Student: The target is a 2'-5' RNA ligase from Actinomycetes: MRPDGRSRVARAGRRAVGGSGRDTGRVGHTVLQLPVRALEPLVRRHLLDETPSLTAPDPATVCAHITLLGPFVHHRDVDAELLAALSRLLASAASFEFELTGIRSFPSGPVYLAPDPAEPLRHLTERLTEAFPAWLPYGGAFDEVVPHLSIGHDLTPGERAELELRLPIPVRAEVVDLTWWSPTSVRTLVRFPLGPELLAG

The starting design is a 72-residue minibinder: MITIEEIKKFVESGVTDWDEIVDVVEKIQNQPELLNPIFKAADNEKNPEIKKQYERLLMLVYGDGGNPKLKD

How does it sit on the target?

Tutor: It has no reliably predicted placement. All structures and outcomes here are computed rather than measured.

Student: The first round makes N36K in the binder's third helix, with no dependable starting contacts to go on. Does it improve or worsen binding?

Tutor: It improves predicted binding and becomes the current lead. K36 rests against target G140 and A141, so lysine's longer side chain may help it reach that loop.

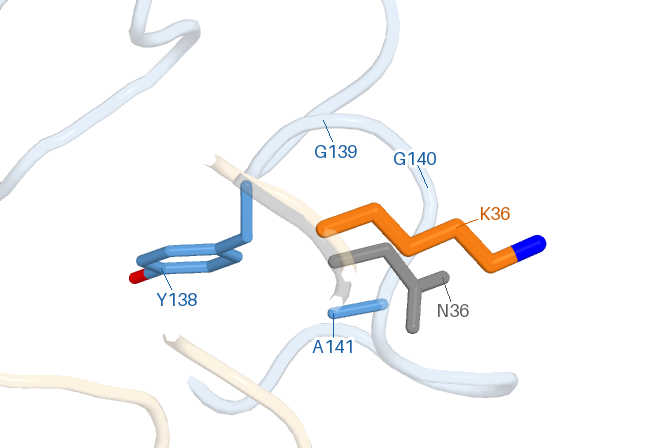
N36K near target Y138 to A141, with the old side chain gray, the new one orange and target residues blue. In every panel, a dashed line is a polar contact in that particular model; some don't hold up in repeat predictions, and the text doesn't count them.

Student: Binder D17 has no steady partner, while W18 lies against target T51 and P52. Does D17E with W18Y weaken or strengthen the association?

Tutor: Neither, as modelled, so the lead stays. The binder shifts, E17 grazes target R15, and Y18 meets target S53, hydrogen bonding to its backbone. The new contacts may simply offset those lost.

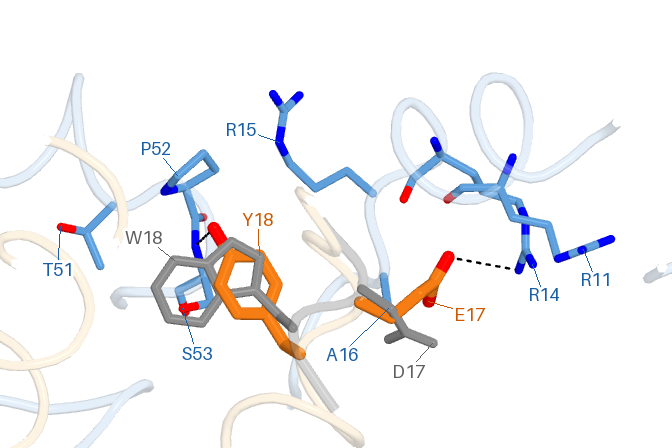
D17E and W18Y, with the old binder overlaid on the new pose, near target R15, T51, P52 and S53.

Student: The backbone of binder G66 hydrogen bonds to target H148. Is G66W positive, negative or null for affinity?

Tutor: Negative, the prediction says, and it is dropped. The binder loses its defined placement, perhaps because this loop cannot accommodate a bulky indole.

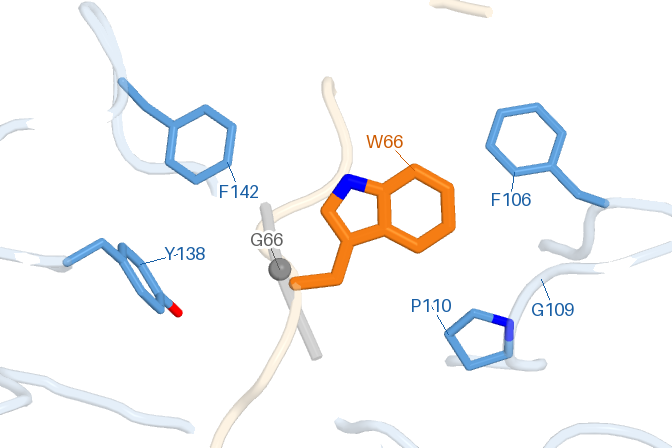
G66W with target F106, P110, Y138 and F142.

Student: Binder D64 hydrogen bonds to target T67, Y138 and H148, and also leans on Y138. How does D64S change affinity?

Tutor: It is expected to lower it, so D64 stays. No reliable pose remains. Serine, shorter and uncharged, probably cannot serve the carboxylate's partners.

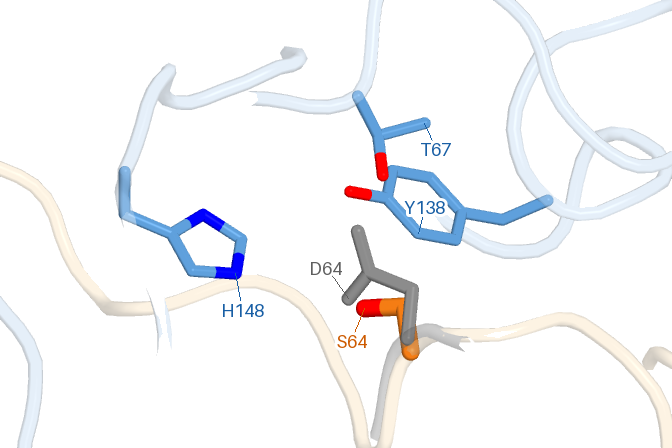
D64S with target T67, Y138 and H148.

Student: Binder G63 makes a backbone hydrogen bond to target H65. Does G63D leave binding better or worse than the current lead's?

Tutor: Far worse, by prediction, and it is discarded. The binder's placement becomes uncertain. This spot may need glycine's small size or backbone freedom.

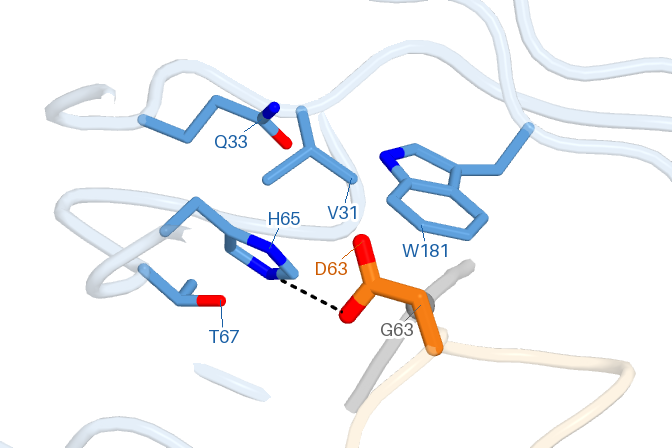
G63D with target V31, H65, T67 and W181.

Student: Y62, in the binder's fourth helix, touches target V31, G70, P71 and Y138. Does Y62L improve or worsen binding?

Tutor: It greatly improves predicted binding and becomes the current lead. L62 keeps only target G70, but binder L60 now reaches target L54, and binder V61 makes a backbone hydrogen bond to target H29. The smaller side chain may let its neighbours settle better, outweighing its own lost contacts.

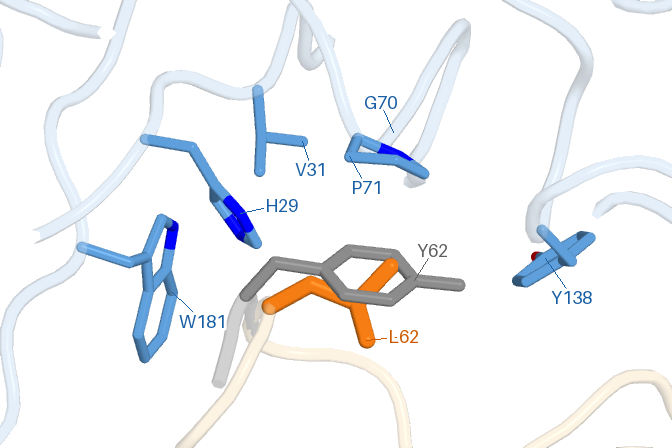
Y62L with target H29, V31, G70, P71 and Y138.

Student: Binder L35, in helix three, rests on target P71, and R56, in helix four, grazes target H153. Does L35I with R56I weaken or strengthen the association?

Tutor: It strengthens the modelled association, and both mutations join the lead. I35 touches target Y138 as well as P71, while I56 only brushes target E50, T51 and H153. Isoleucine's branching may fit better at 35, but neither mutation can be credited alone.

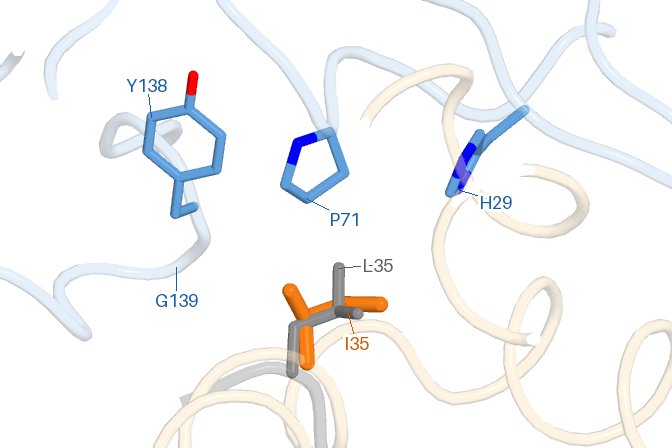
L35I with target H29, P71, Y138 and G139.

Student: Back at binder G63, with its backbone bond to target H65, how would you rate G63L for affinity?

Tutor: Strongly negative in the prediction, so glycine stays. No dependable pose emerges. Leucine is uncharged, which suggests aspartate's charge is not the whole problem.

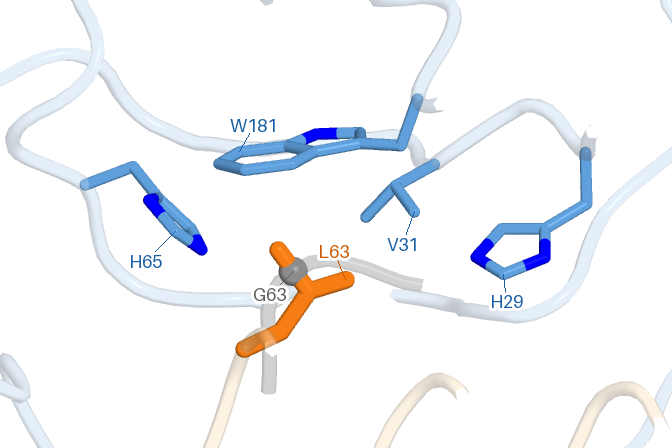
G63L with target H29, V31, H65 and W181.

Student: How does G63M, putting a flexible side chain at that same spot, change affinity?

Tutor: It sharply lowers predicted affinity and is dropped. M63 lies against target W181, but the H65 bond disappears, as do contacts elsewhere. All these replacements fit the idea that the loop needs glycine here.

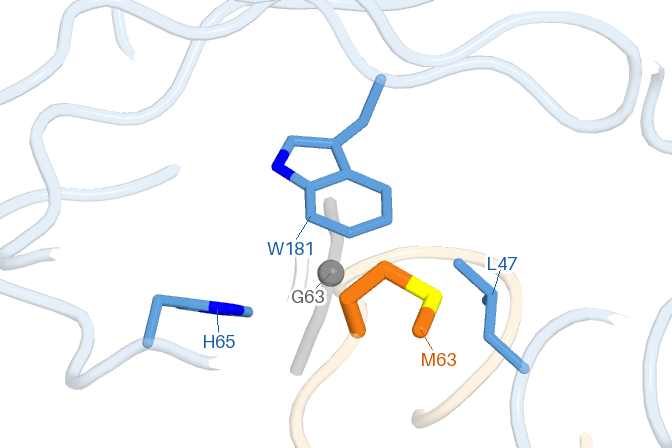
G63M with target L47, H65 and W181.

Student: Binder K36 touches target G139, G140 and A141, and loop residue L70 touches target V146. Is binding better or worse with K36Q and L70M?

Tutor: Neither; computed binding is about equal, and the lead stands. Q36 keeps those partners and hydrogen bonds to the backbone of G140, while M70 adds target E144. The contacts don't explain the lack of gain.

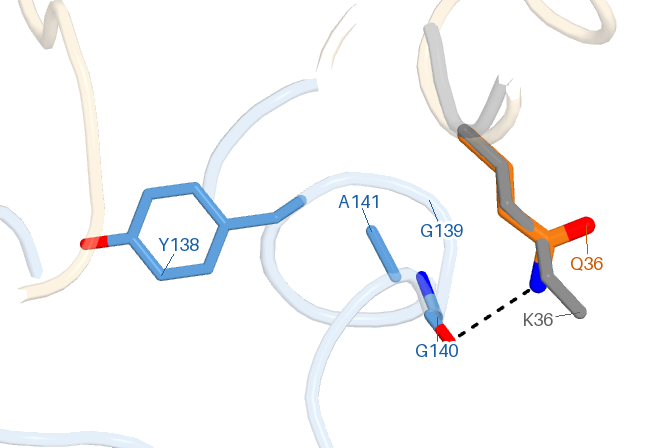
K36Q with target Y138, G139, G140 and A141.

Student: Binder N30, in helix two, hydrogen bonds to target H74, and I35 sits against target P71 and Y138. Does N30H with I35Y improve or worsen binding?

Tutor: The pair is predicted to be neutral and is not kept. H30 trades the bond for contact with target V27, and Y35 holds only P71. Gains elsewhere may compensate, or the mutations may cancel out.

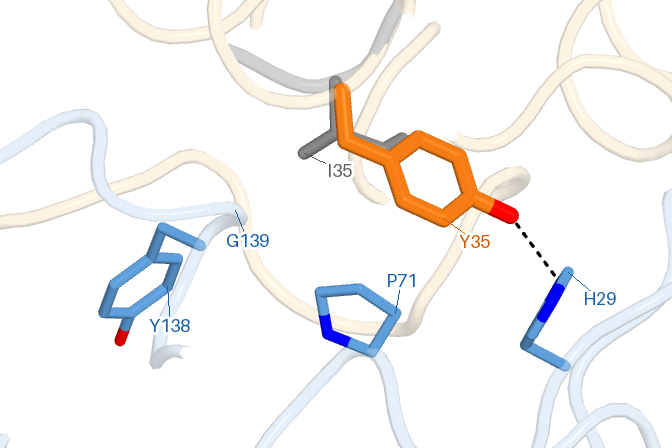
I35Y with target H29, P71, Y138 and G139.

Student: Binder F39, in helix three, nestles against target Y138, A141 and F142. Does F39W weaken or strengthen the association?

Tutor: It weakens it, as modelled, so F39 stays. W39 keeps the same partners, but binder I35, K36 and L62 each lose contact with part of the target. The larger ring probably nudges them away.

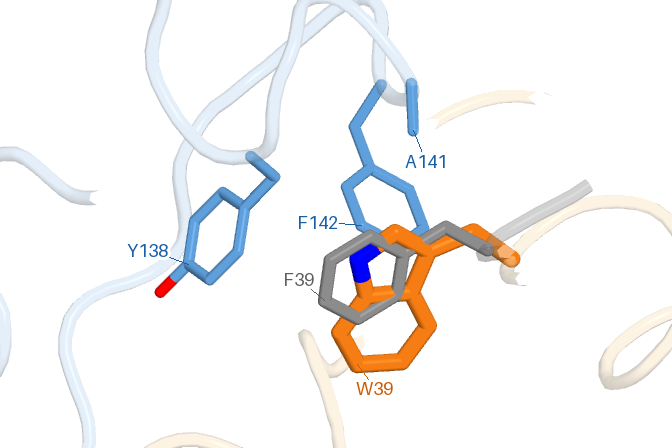
F39W with target Y138, A141 and F142.

Student: Binder V22, in helix two, touches target P183. Is V22L positive, negative or null for affinity?

Tutor: Negative, by prediction, and it is set aside. L22 adds target R22 and S53, including a backbone hydrogen bond to R22. However, binder L60 loses target P183 and binder V61 loses its bond to target H29, which may cost more.

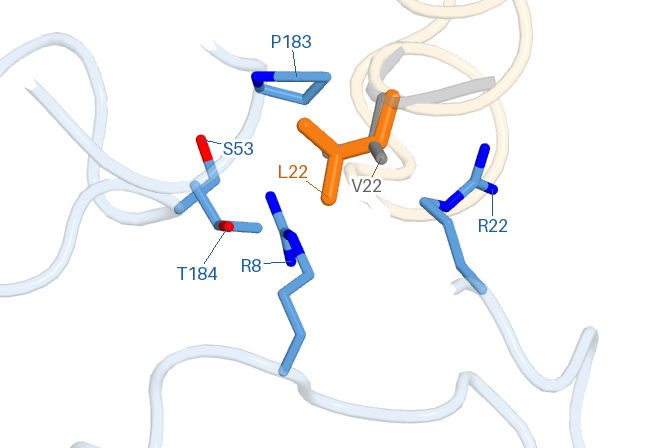
V22L with target R22, S53, P183 and T184.

Student: D72, at the binder's tip, just brushes target S105, F106 and P107. How does D72R change affinity?

Tutor: Predicted affinity is about unchanged, and the lead stays. R72 finds no steady partner, so charge probably matters little there.

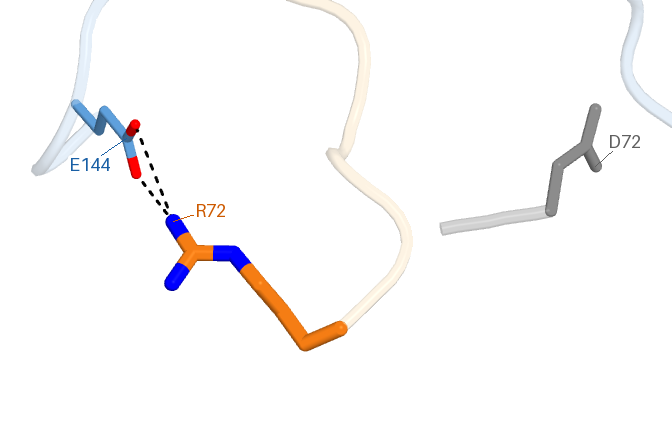
D72R, with the old binder overlaid on the new pose, and target E144.

Student: Binder D64 still bonds to target T67, Y138 and H148. Does D64G leave binding better or worse?

Tutor: Far worse in the prediction, and it is rejected. G64 only skims target H65 and W181, the binder shifts, and its W18 leaves target T51 and P52. Together with D64S, this suggests the carboxylate anchors the pose.

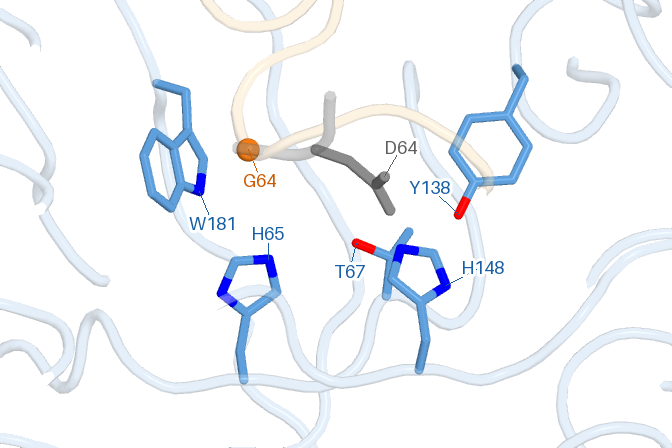
D64G with target H65, T67, Y138, H148 and W181.

Student: Binder W18, in helix two, covers target T51, P52 and S53. Does W18R improve or worsen binding?

Tutor: Neither; it is modelled as neutral, so W18 stays. R18 touches S53 and hydrogen bonds to its backbone, as tyrosine does. This target loop seems to accept a polar bond in place of broader packing.

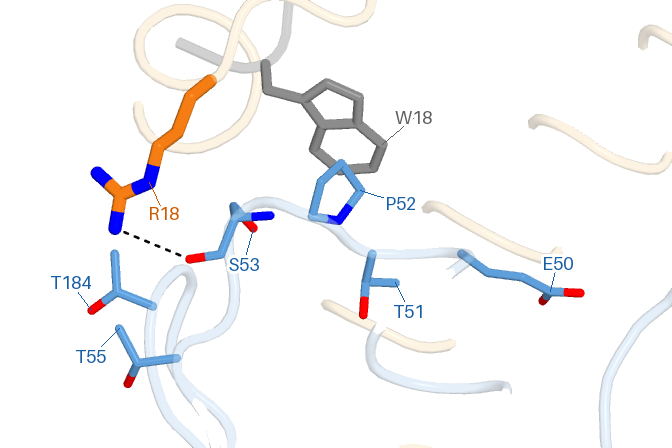
W18R with target E50, T51, P52 and S53.

Student: Binder L60, in helix four, meets target T51, L54 and P183. Does L60V weaken or strengthen the association?

Tutor: It is expected to do neither, and the lead holds. V60 keeps T51 and P183 but misses L54, suggesting that contact is dispensable.

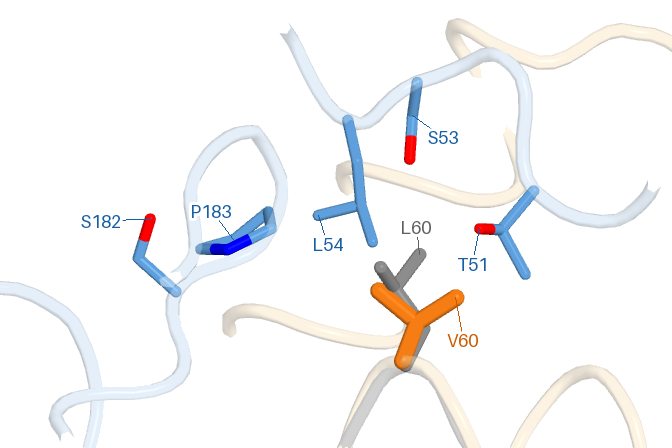
L60V with target T51, L54, S182 and P183.

Student: Which design ranks best overall?

Tutor: The one carrying L35I, N36K, R56I and Y62L. It has a confidently modelled interface and far better predicted binding than the start: MITIEEIKKFVESGVTDWDEIVDVVEKIQNQPELIKPIFKAADNEKNPEIKKQYEILLMLVLGDGGNPKLKD

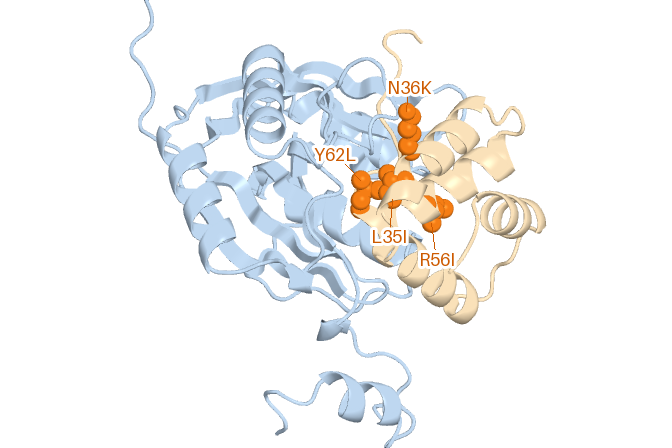
The final complex, with the target pale blue, the binder pale orange and side chains that differ from the start as orange spheres.

Student: So what does this target want from a binder?

Tutor: The predictions favor a binder loop with glycine at 63 and 66, making backbone bonds to target H65 and H148, and aspartate at 64, bonding to target T67, Y138 and H148.

Around that loop they favor moderately sized hydrophobic side chains: leucine over tyrosine at binder 62 beside target G70, phenylalanine over tryptophan at 39 against target Y138 and F142, and valine over leucine at 22 on target P183. Isoleucines at 35 and 56 are favored as a pair. Binder position 36 suits lysine, or perhaps glutamine, along target G139 to A141, while 18, 60 and 72 tolerate the changes tried.

They argue against replacing those glycines, trimming that aspartate, or adding bulk that disturbs contacts elsewhere in the interface.